# Editing a minibinder against a bacterial ABM domain-containing protein

The target is a bacterial ABM domain-containing protein: MIIVLATVESTTEDINNLHQAIVDMQTATIETEPGNISYTFTTEIANPSTMHIVEKWQSMDALKEHFTTPHMAAFQKAMAGYPPKSMDVKLYEVAQELPFPEM

The starting minibinder is: HRRRRVQRLVAAMLRLMRAAAENSDPDPERVLMMMREIQQRLDEMLEEFKEEGDDEQEVILMMAKNYFPRFIEYYLEKMRRRRRRRRRRRRHD

Predicted complex (target, then binder):
């Protein structure tokens, strides 16, 4: 399992203008990509111009396939007029999911 | 060192895109030349990291490489609209 953690600095105006494109991207990813486990855009409660994008994928190949989809192309086109200030992306390969500890 | 090269290229790409989107550039031909240079660098680095098997840097470069051509299309359309508006104003004078 692969986890992607992306941090995107933008503006609240640009995020608001991209709202529907973001929703469409999430919906299409979750509903049409069998290698996707979860796919969520979030904003910080205290700093709504900062987005955190949290993704879980079955494999690296599944994540790479994601970039070839028609909904990715549509999302990239929608973003063209609203480039972010910065983007940081980290990938993590999950060794195991740990059990919840007994108290 | 090579991971920092990817970070610097993506940061340079984003700075150019923001400057061009804010309509503050005095020379659109120079901006387009800089965009083409960045696009060539993205293509070259993507192939380099595919051959080396560095999946994280390959994914970052795929993200940038997929996004940047869409911005170039946006910028070209923006410049075409500006030229049409300037021509209409001259016809009314």
């Amino acid at each position: 399992m692969i986890i992607v953690l992306a941090t995107v600095e933008s503006t609240t105006e640009d995020i608001n203008n991209l709202h529907q494109a973001i929703v469409d991207m999430q919906t299409a990813t979750i509903e049409t990509e069998p290698g996707n486990i979860s796919y969520t855009f979030t904003t910080e409660i205290a700093n709504p111009s900062t987005m955190h994008i949290v993704e879980k994928w079955q494999s690296m190949d599944a994540l790479k396939e994601h970039f070839t989809t028609p909904h990715m192309a549509a999302f990239q086109k929608a973003m063209a007029g609203y480039p972010p200030k910065s983007m940081d992306v980290k990938l993590y390969e999950v060794a195991q999911e740990l059990p919840f500890p007994e108290m | 060192h090579r991971r920092r090269r990817v970070q610097r290229l993506v940061a340079a790409m984003l700075r150019l895109m923001r400057a061009a989107a804010e309509n503050s550039d005095p020379d659109p031909e120079r901006v387009l030349m800089m965009m083409r240079e960045i696009q060539q660098r993205l293509d070259e680095m993507l192939e380099e990291f595919k051959e080396e098997g560095d999946d994280e840097q390959e994914v970052i470069l795929m993200m940038a490489k997929n996004y940047f051509p869409r911005f170039i299309e946006y910028y070209l359309e923006k410049m075409r609209r500006r030229r049409r508006r300037r021509r209409r104003r001259r016809r009314h004078d």

All structures and binding effects described here are predicted by computation, and none has been measured in a laboratory.

## Along the binder's first and third helices

The first variant changes binder Leu14 to Tyr, Asp55 to Pro and Phe71 to Ile. It scores far below the starting design, which remains the template, the best design so far and the one being edited. Leu14 originally rests on target Pro84 and Ser86, and Asp55 pairs with target Lys64. The variant cannot be placed reliably, so crowding by tyrosine or backbone strain from proline is only a guess.

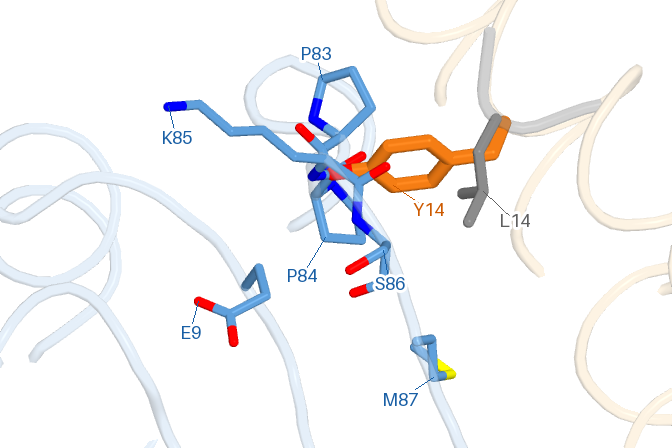
Leu14 to Tyr, overlaid on the earlier pose near target Pro84, Ser86 and Met87, with the old side chain gray, the new one orange and target residues blue. Each close-up shows one of several predicted models, with close polar atoms joined by dashes; the text goes by what most predictions agree on, which may be fewer bonds.

Changing Met17 to Gln, Glu56 to Asp and Glu58 to Pro gives a poorer predicted binder. Gln17 still meets target Pro83, but the shorter Asp56 loses the packing and backbone hydrogen bond with target Leu91. The salt bridges from binder positions 55 and 58 to target Lys64 also disappear, perhaps partly because proline disturbs the third helix.

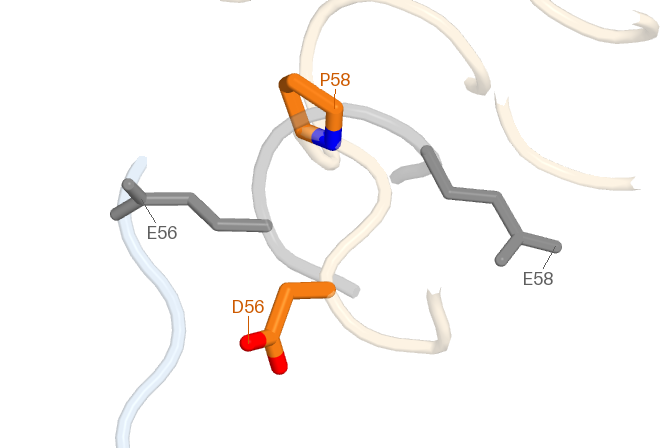
Glu56 to Asp and Glu58 to Pro, with the old binder overlaid on the new pose and no target residue near enough to draw.

With Glu58 to Val and Tyr74 to Glu, the design comes out behind in the prediction. Valine cannot form the salt bridge to target Lys64. Tyr74 lies against target Ala80 and Gly81, a small, uncharged patch that plausibly suits a flat ring, whereas Glu74 only grazes the alanine. Either loss could be responsible.

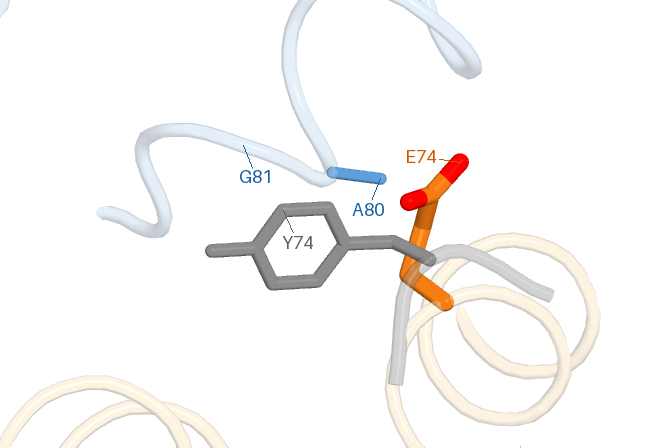
Tyr74 to Glu beside target Ala80 and Gly81.

## The target's helices and the adjoining loop

Next come Asp55 to Glu and Met63 to Phe, which together are expected to enhance affinity. Glu55 keeps the contacts with target Met60 and Lys64. Binder Met63 touches target Phe67, Met87 and Val89; its replacement gives up the valine but adds target Met72, Gln76 and Met79, with a backbone hydrogen bond to that glutamine. A ring filling this methionine-rich hollow is the likelier explanation, though neither edit is tested alone. Both enter the template.

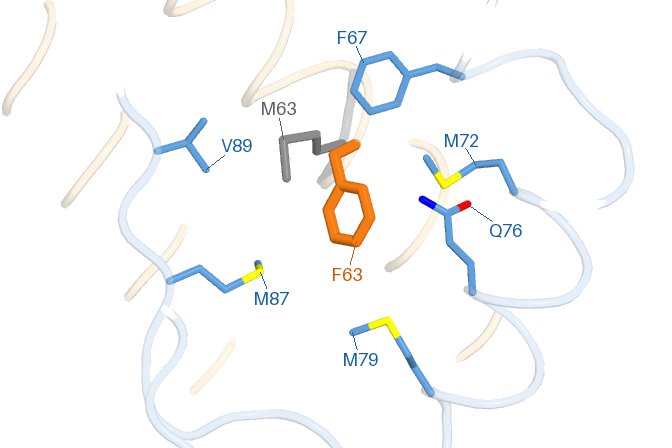
Met63 to Phe among target Phe67, Met72, Gln76, Met79, Met87 and Val89.

Leu14 to Asn with Arg70 to Gln is predicted to be severely damaging. Gln70 retains the packing against target Gln76 and Lys77. However, where Leu14 covers target Pro84, Ser86 and Met87, polar Asn14 hardly reaches the methionine, and binder Met17 and Arg18 come away from target Pro83. This suggests that leucine helps seat the first helix.

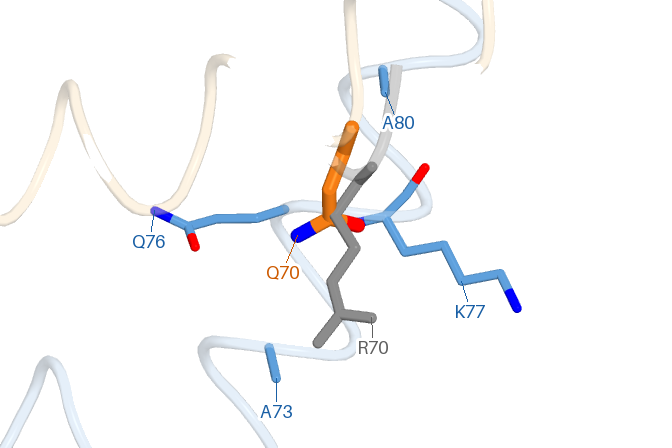
Arg70 to Gln near target Ala73, Gln76, Lys77 and Ala80.

A variant combining Glu55 to Met, Tyr67 to Val and Arg70 to Gln scores far below the template. The edits remove the charge that pairs with target Lys64 and the tyrosine that lies on target Gln76 and Met79. No dependable pose emerges, so there are no new contacts to explain the drop.

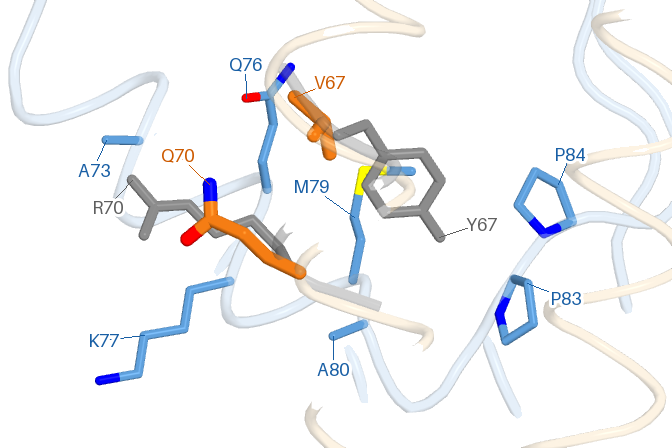
Tyr67 to Val and Arg70 to Gln, overlaid on the earlier pose near target Gln76, Lys77, Met79 and Ala80.

Asn66 to Gly, Arg70 to Gln and Lys78 to Leu come out ahead in the prediction, and all three are carried forward. The contacts do not show why: binder position 66 stays marginal, position 78 stays off the target, and Gln70 meets target Gln76 and Lys77 as arginine does. The result does suggest that Gln70 is not the main problem in the previous two variants.

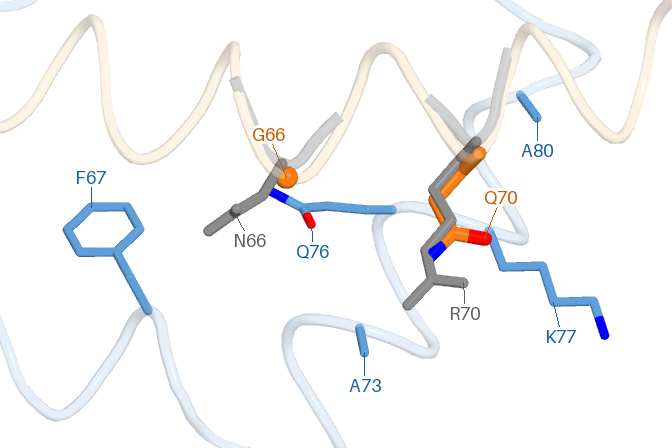
Arg70 to Gln and Asn66 to Gly near target Phe67, Gln76 and Lys77.

Editing Arg18 to Ile, Phe63 to Val, Tyr67 to Val and Phe71 to Met produces a much poorer predicted binder. Val63 keeps only target Phe67, and Val67 only target Gln76, so both appear too short to replace the rings. Ile18 also loses arginine's hydrogen bonds to the backbone of target Pro84 and Lys85. Met71 gains target Pro83, evidently without making up the difference.

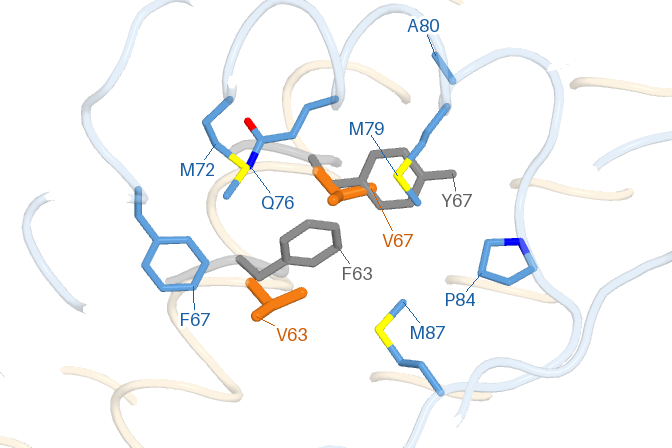
Phe63 to Val and Tyr67 to Val facing target Phe67, Met72, Gln76, Met79 and Met87.

## The flanks of the site

The combination of Glu55 to Ile, Glu58 to Arg, Met62 to Leu and Tyr74 to Lys is expected to reduce affinity. Target Lys64 loses its acidic partners and its packing with binder position 62, while Lys74 preserves the contacts with target Ala80 and Gly81. Leaving that target lysine unattended is a plausible cost, despite a new salt bridge from binder Arg3 to target Asp88.

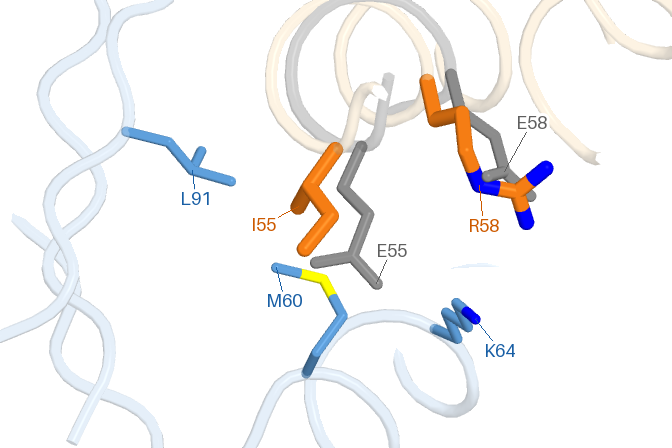
Glu55 to Ile and Glu58 to Arg near target Met60, Lys64 and Leu91.

With Leu14 to Trp, Glu56 to Gln and Phe71 to Tyr, the prediction puts the variant far behind. Trp14 loses target Ser86, Gln56 loses target Lys90 and the hydrogen bond to target Leu91, and binder Ile60 leaves target Val89. Tyr71 still touches target Ala80. The losses run along one target strand, suggesting a poorer fit along that edge.

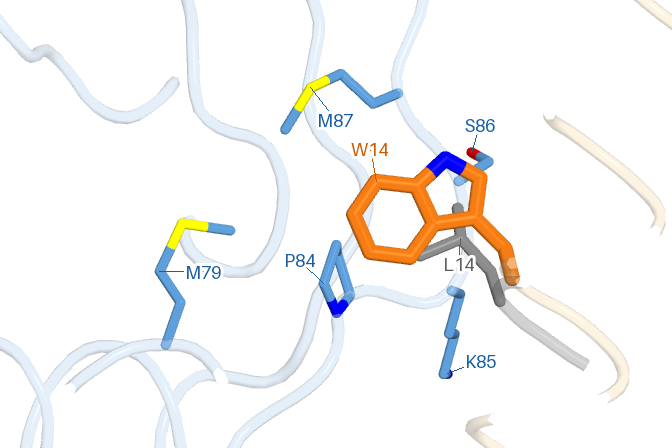
Leu14 to Trp against target Pro84, Lys85, Ser86 and Met87.

Glu22 to Lys, Glu55 to Asp, Ala64 to Val and Met79 to Val score about level with the template, which is kept. Binder positions 22 and 79 make no lasting contact, and Val64 just brushes target Met87. Asp55 gives up target Met60 and Lys64, so those contacts seem dispensable here.

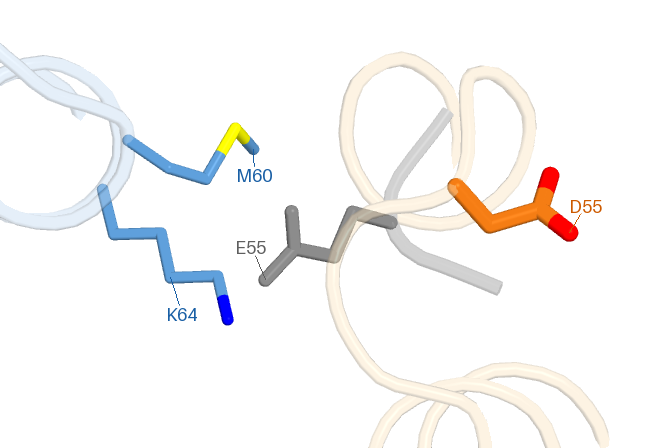
Glu55 to Asp beside target Met60 and Lys64.

Another variant takes Arg18 to Gln, Glu55 to Lys, Ile60 to Met and Gln70 to Phe. It is predicted to be tolerated, with no real gain, and the template stays. Lys55 loses the salt bridge, but Gln18 still hydrogen-bonds to the target loop's backbone. Binder Met60 keeps target Val89 and adds target Asp88, while Phe70 adds target Ala73. Gains and losses may be cancelling.

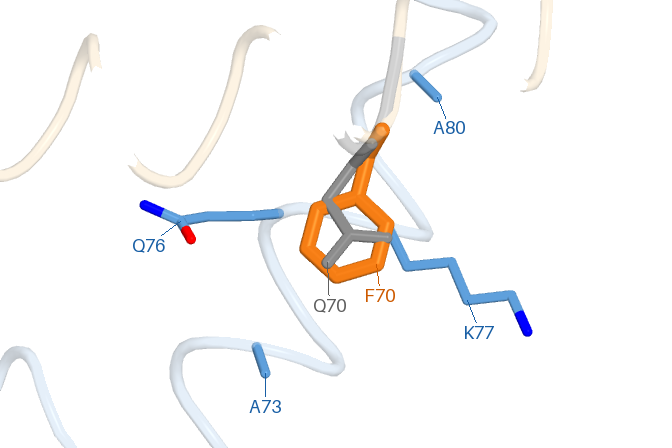
Gln70 to Phe near target Ala73, Gln76, Lys77 and Ala80.

## The target's proline loop and the periphery

Pairing Arg18 to Glu with Tyr67 to Met is expected to reduce affinity sharply. Glu18 no longer holds target Pro83 through Lys85; unlike arginine or glutamine, a carboxylate cannot donate hydrogen bonds to backbone carbonyls. Met67 still lies against target Gln76 and Met79 but loses tyrosine's hydrogen bond to the latter's backbone. Nonpolar contact alone may be insufficient here.

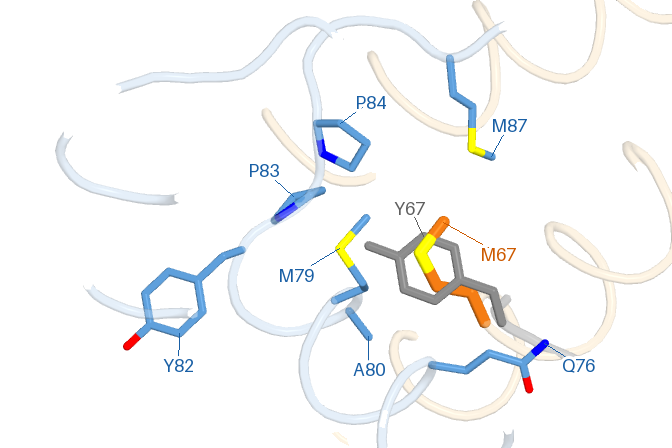
Tyr67 to Met among target Gln76, Met79, Ala80 and Pro84.

At the same positions, Arg18 to Asp and Tyr67 to Gln score far below the template. Asp18 only skims target Pro83. Gln67 hydrogen-bonds to the backbone of target Gln76 but loses target Met79 altogether. Because both positions again change together, their costs cannot be separated.

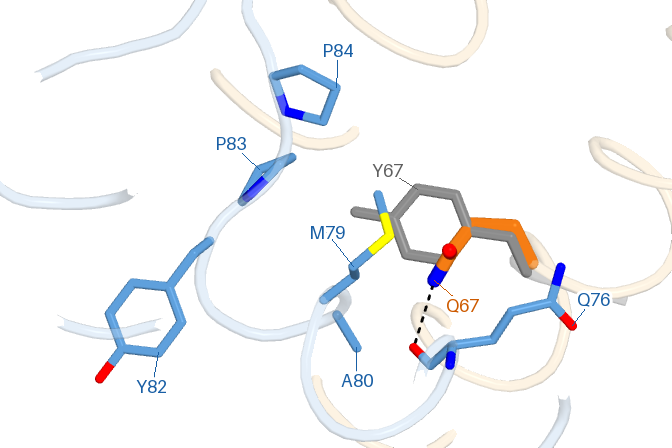
Tyr67 to Gln near target Gln76, Met79 and Ala80.

Arg18 to Lys, Ile60 to Glu and Phe71 to Trp are predicted to be highly damaging. Trp71 reaches beyond target Ala80 to Pro83 and Pro84, but the binder shifts, and Lys18 has no stable contact despite keeping the positive charge. Glu60 scarcely meets target Val89, which isoleucine covers. A charge beside that nonpolar patch, or the larger ring, could be displacing the binder.

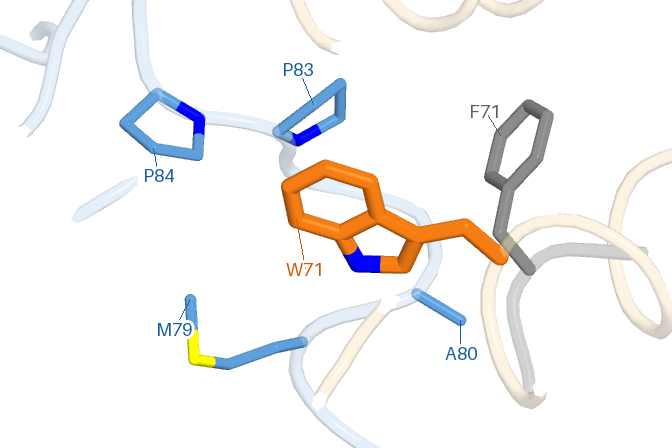
Phe71 to Trp beside target Met79, Ala80, Pro83 and Pro84.

Changing Ala19 to Tyr, Ala21 to Lys, Arg86 to Gly and Arg91 to His gives a better predicted binder, which becomes the template. Of these, only Lys21 engages the target, reaching Gly81 and Pro83 in its loop and hydrogen-bonding to the glycine's backbone, where Ala21 has no lasting contact. Lysine's long stem and donor tip plausibly explain the gain, although the other edits may contribute.

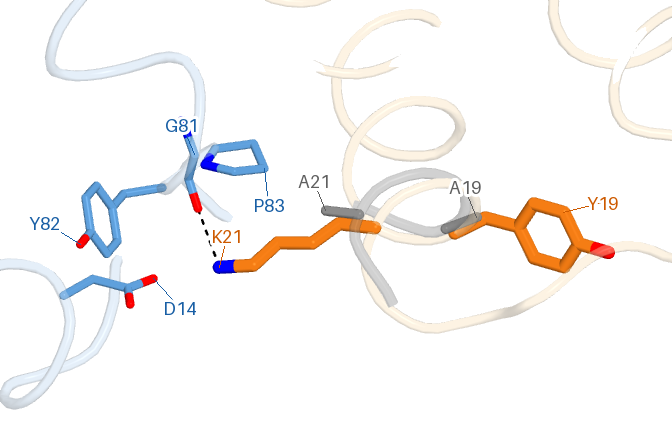
Ala21 to Lys and Ala19 to Tyr, with target Asp14, Gly81, Tyr82 and Pro83.

Arg2 to Asn, Pro26 to Glu and Met79 to Val leave predicted binding essentially unchanged and are not adopted. None of these binder positions holds the target before or after. Some contacts rearrange elsewhere, including loss of the hydrogen bond from Glu56 to target Leu91, so that bond alone seems not to be essential.

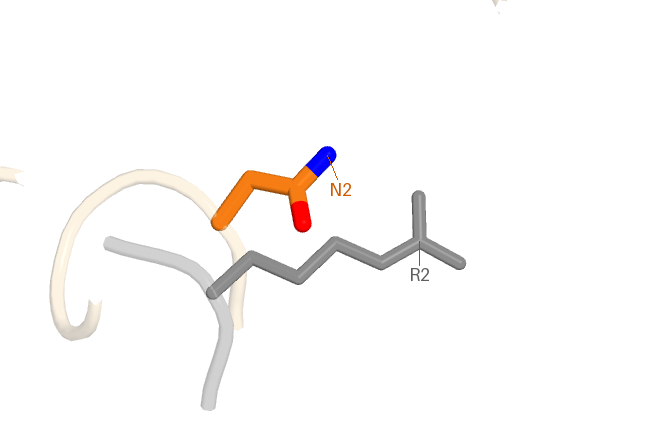
Arg2 to Asn, with no target residue near enough to draw.

With Arg3 to Lys, Glu55 to Arg, Ile60 to Val and Tyr67 to Arg, the design comes out far behind in the prediction. Val60 keeps target Val89 and Arg55 trades target Lys64 for Glu93, while Lys3 sits near the like charge of target Lys90. Arg67 loses target Gln76 and Pro84, and its hydrogen bond moves from the backbone of target Met79 to that of Tyr82. Binder Leu14 and Phe63 also shed contacts, consistent with tyrosine supporting the surrounding packing.

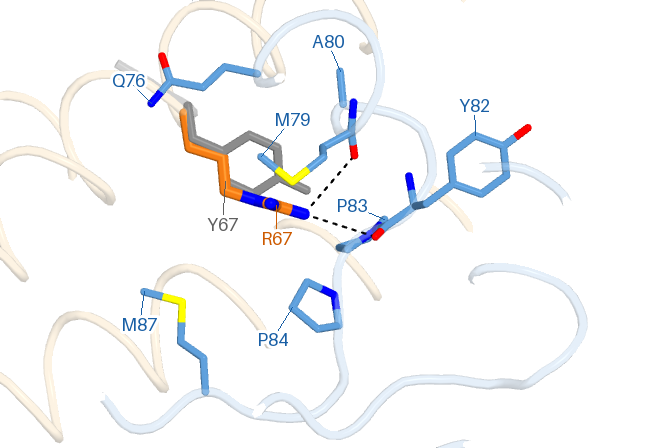
Tyr67 to Arg among target Gln76, Met79, Tyr82 and Pro84.

A variant carrying Lys21 to Arg, Ile38 to Met, Arg81 to Glu and His91 to Pro scores below the template. Arg21 keeps lysine's contacts and adds a salt bridge to target Asp14, and the other edited residues stay off the interface. Apart from binder Tyr67 losing target Pro84, the contacts offer little explanation.

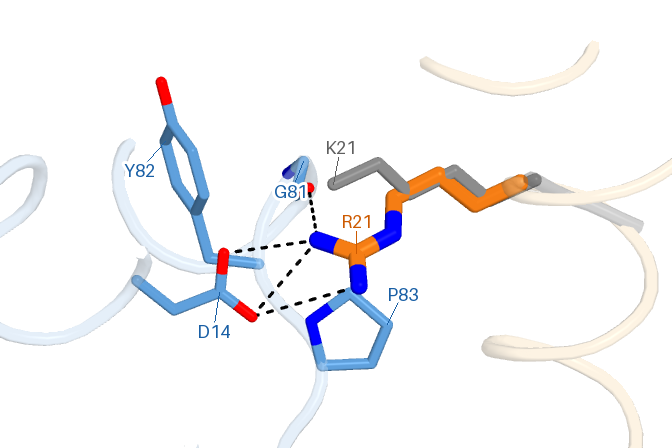
Lys21 to Arg near target Asp14, Gly81, Tyr82 and Pro83.

## The whole interface

The best design overall scores far above the start and has a confidently predicted interface. It carries Ala19 to Tyr, Ala21 to Lys, Asp55 to Glu, Met63 to Phe, Asn66 to Gly, Arg70 to Gln, Lys78 to Leu, Arg86 to Gly and Arg91 to His.

Its sequence is: HRRRRVQRLVAAMLRLMRYAKENSDPDPERVLMMMREIQQRLDEMLEEFKEEGDEEQEVILMFAKGYFPQFIEYYLELMRRRRRRGRRRRHHD

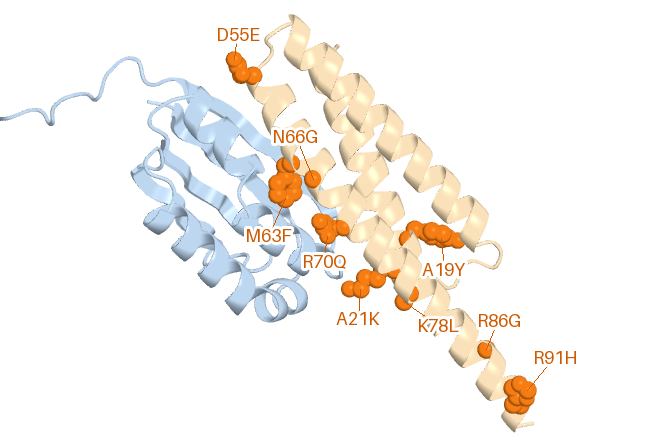
The final complex, with the target pale blue, the binder pale orange and side chains that differ from the start as orange spheres.

Since every variant combines edits, the preferences at single positions are inferences. The predictions favor an aromatic center on the binder's third helix: Phe63 in the hollow formed by target Phe67, Met72, Met79 and Met87, and Tyr67 supplying both packing and a hydrogen bond to target Met79. Around it they favor a nonpolar residue at binder position 60 against target Val89, Glu56 along the target strand, Glu58 and Met62 beside target Lys64, and Tyr74 over target Ala80 and Gly81.

On the first helix, they favor leucine at position 14 and long hydrogen-bond donors facing the target's proline loop: arginine or perhaps glutamine at 18, and lysine at 21. Binder positions 55 and 70 accept varied chemistry.

The choices to avoid, as far as these predictions go, are shrinking Phe63, replacing Tyr67, putting a bulky aromatic or small polar residue at 14, placing acids at 18 or 60, and introducing proline where the third helix meets the target.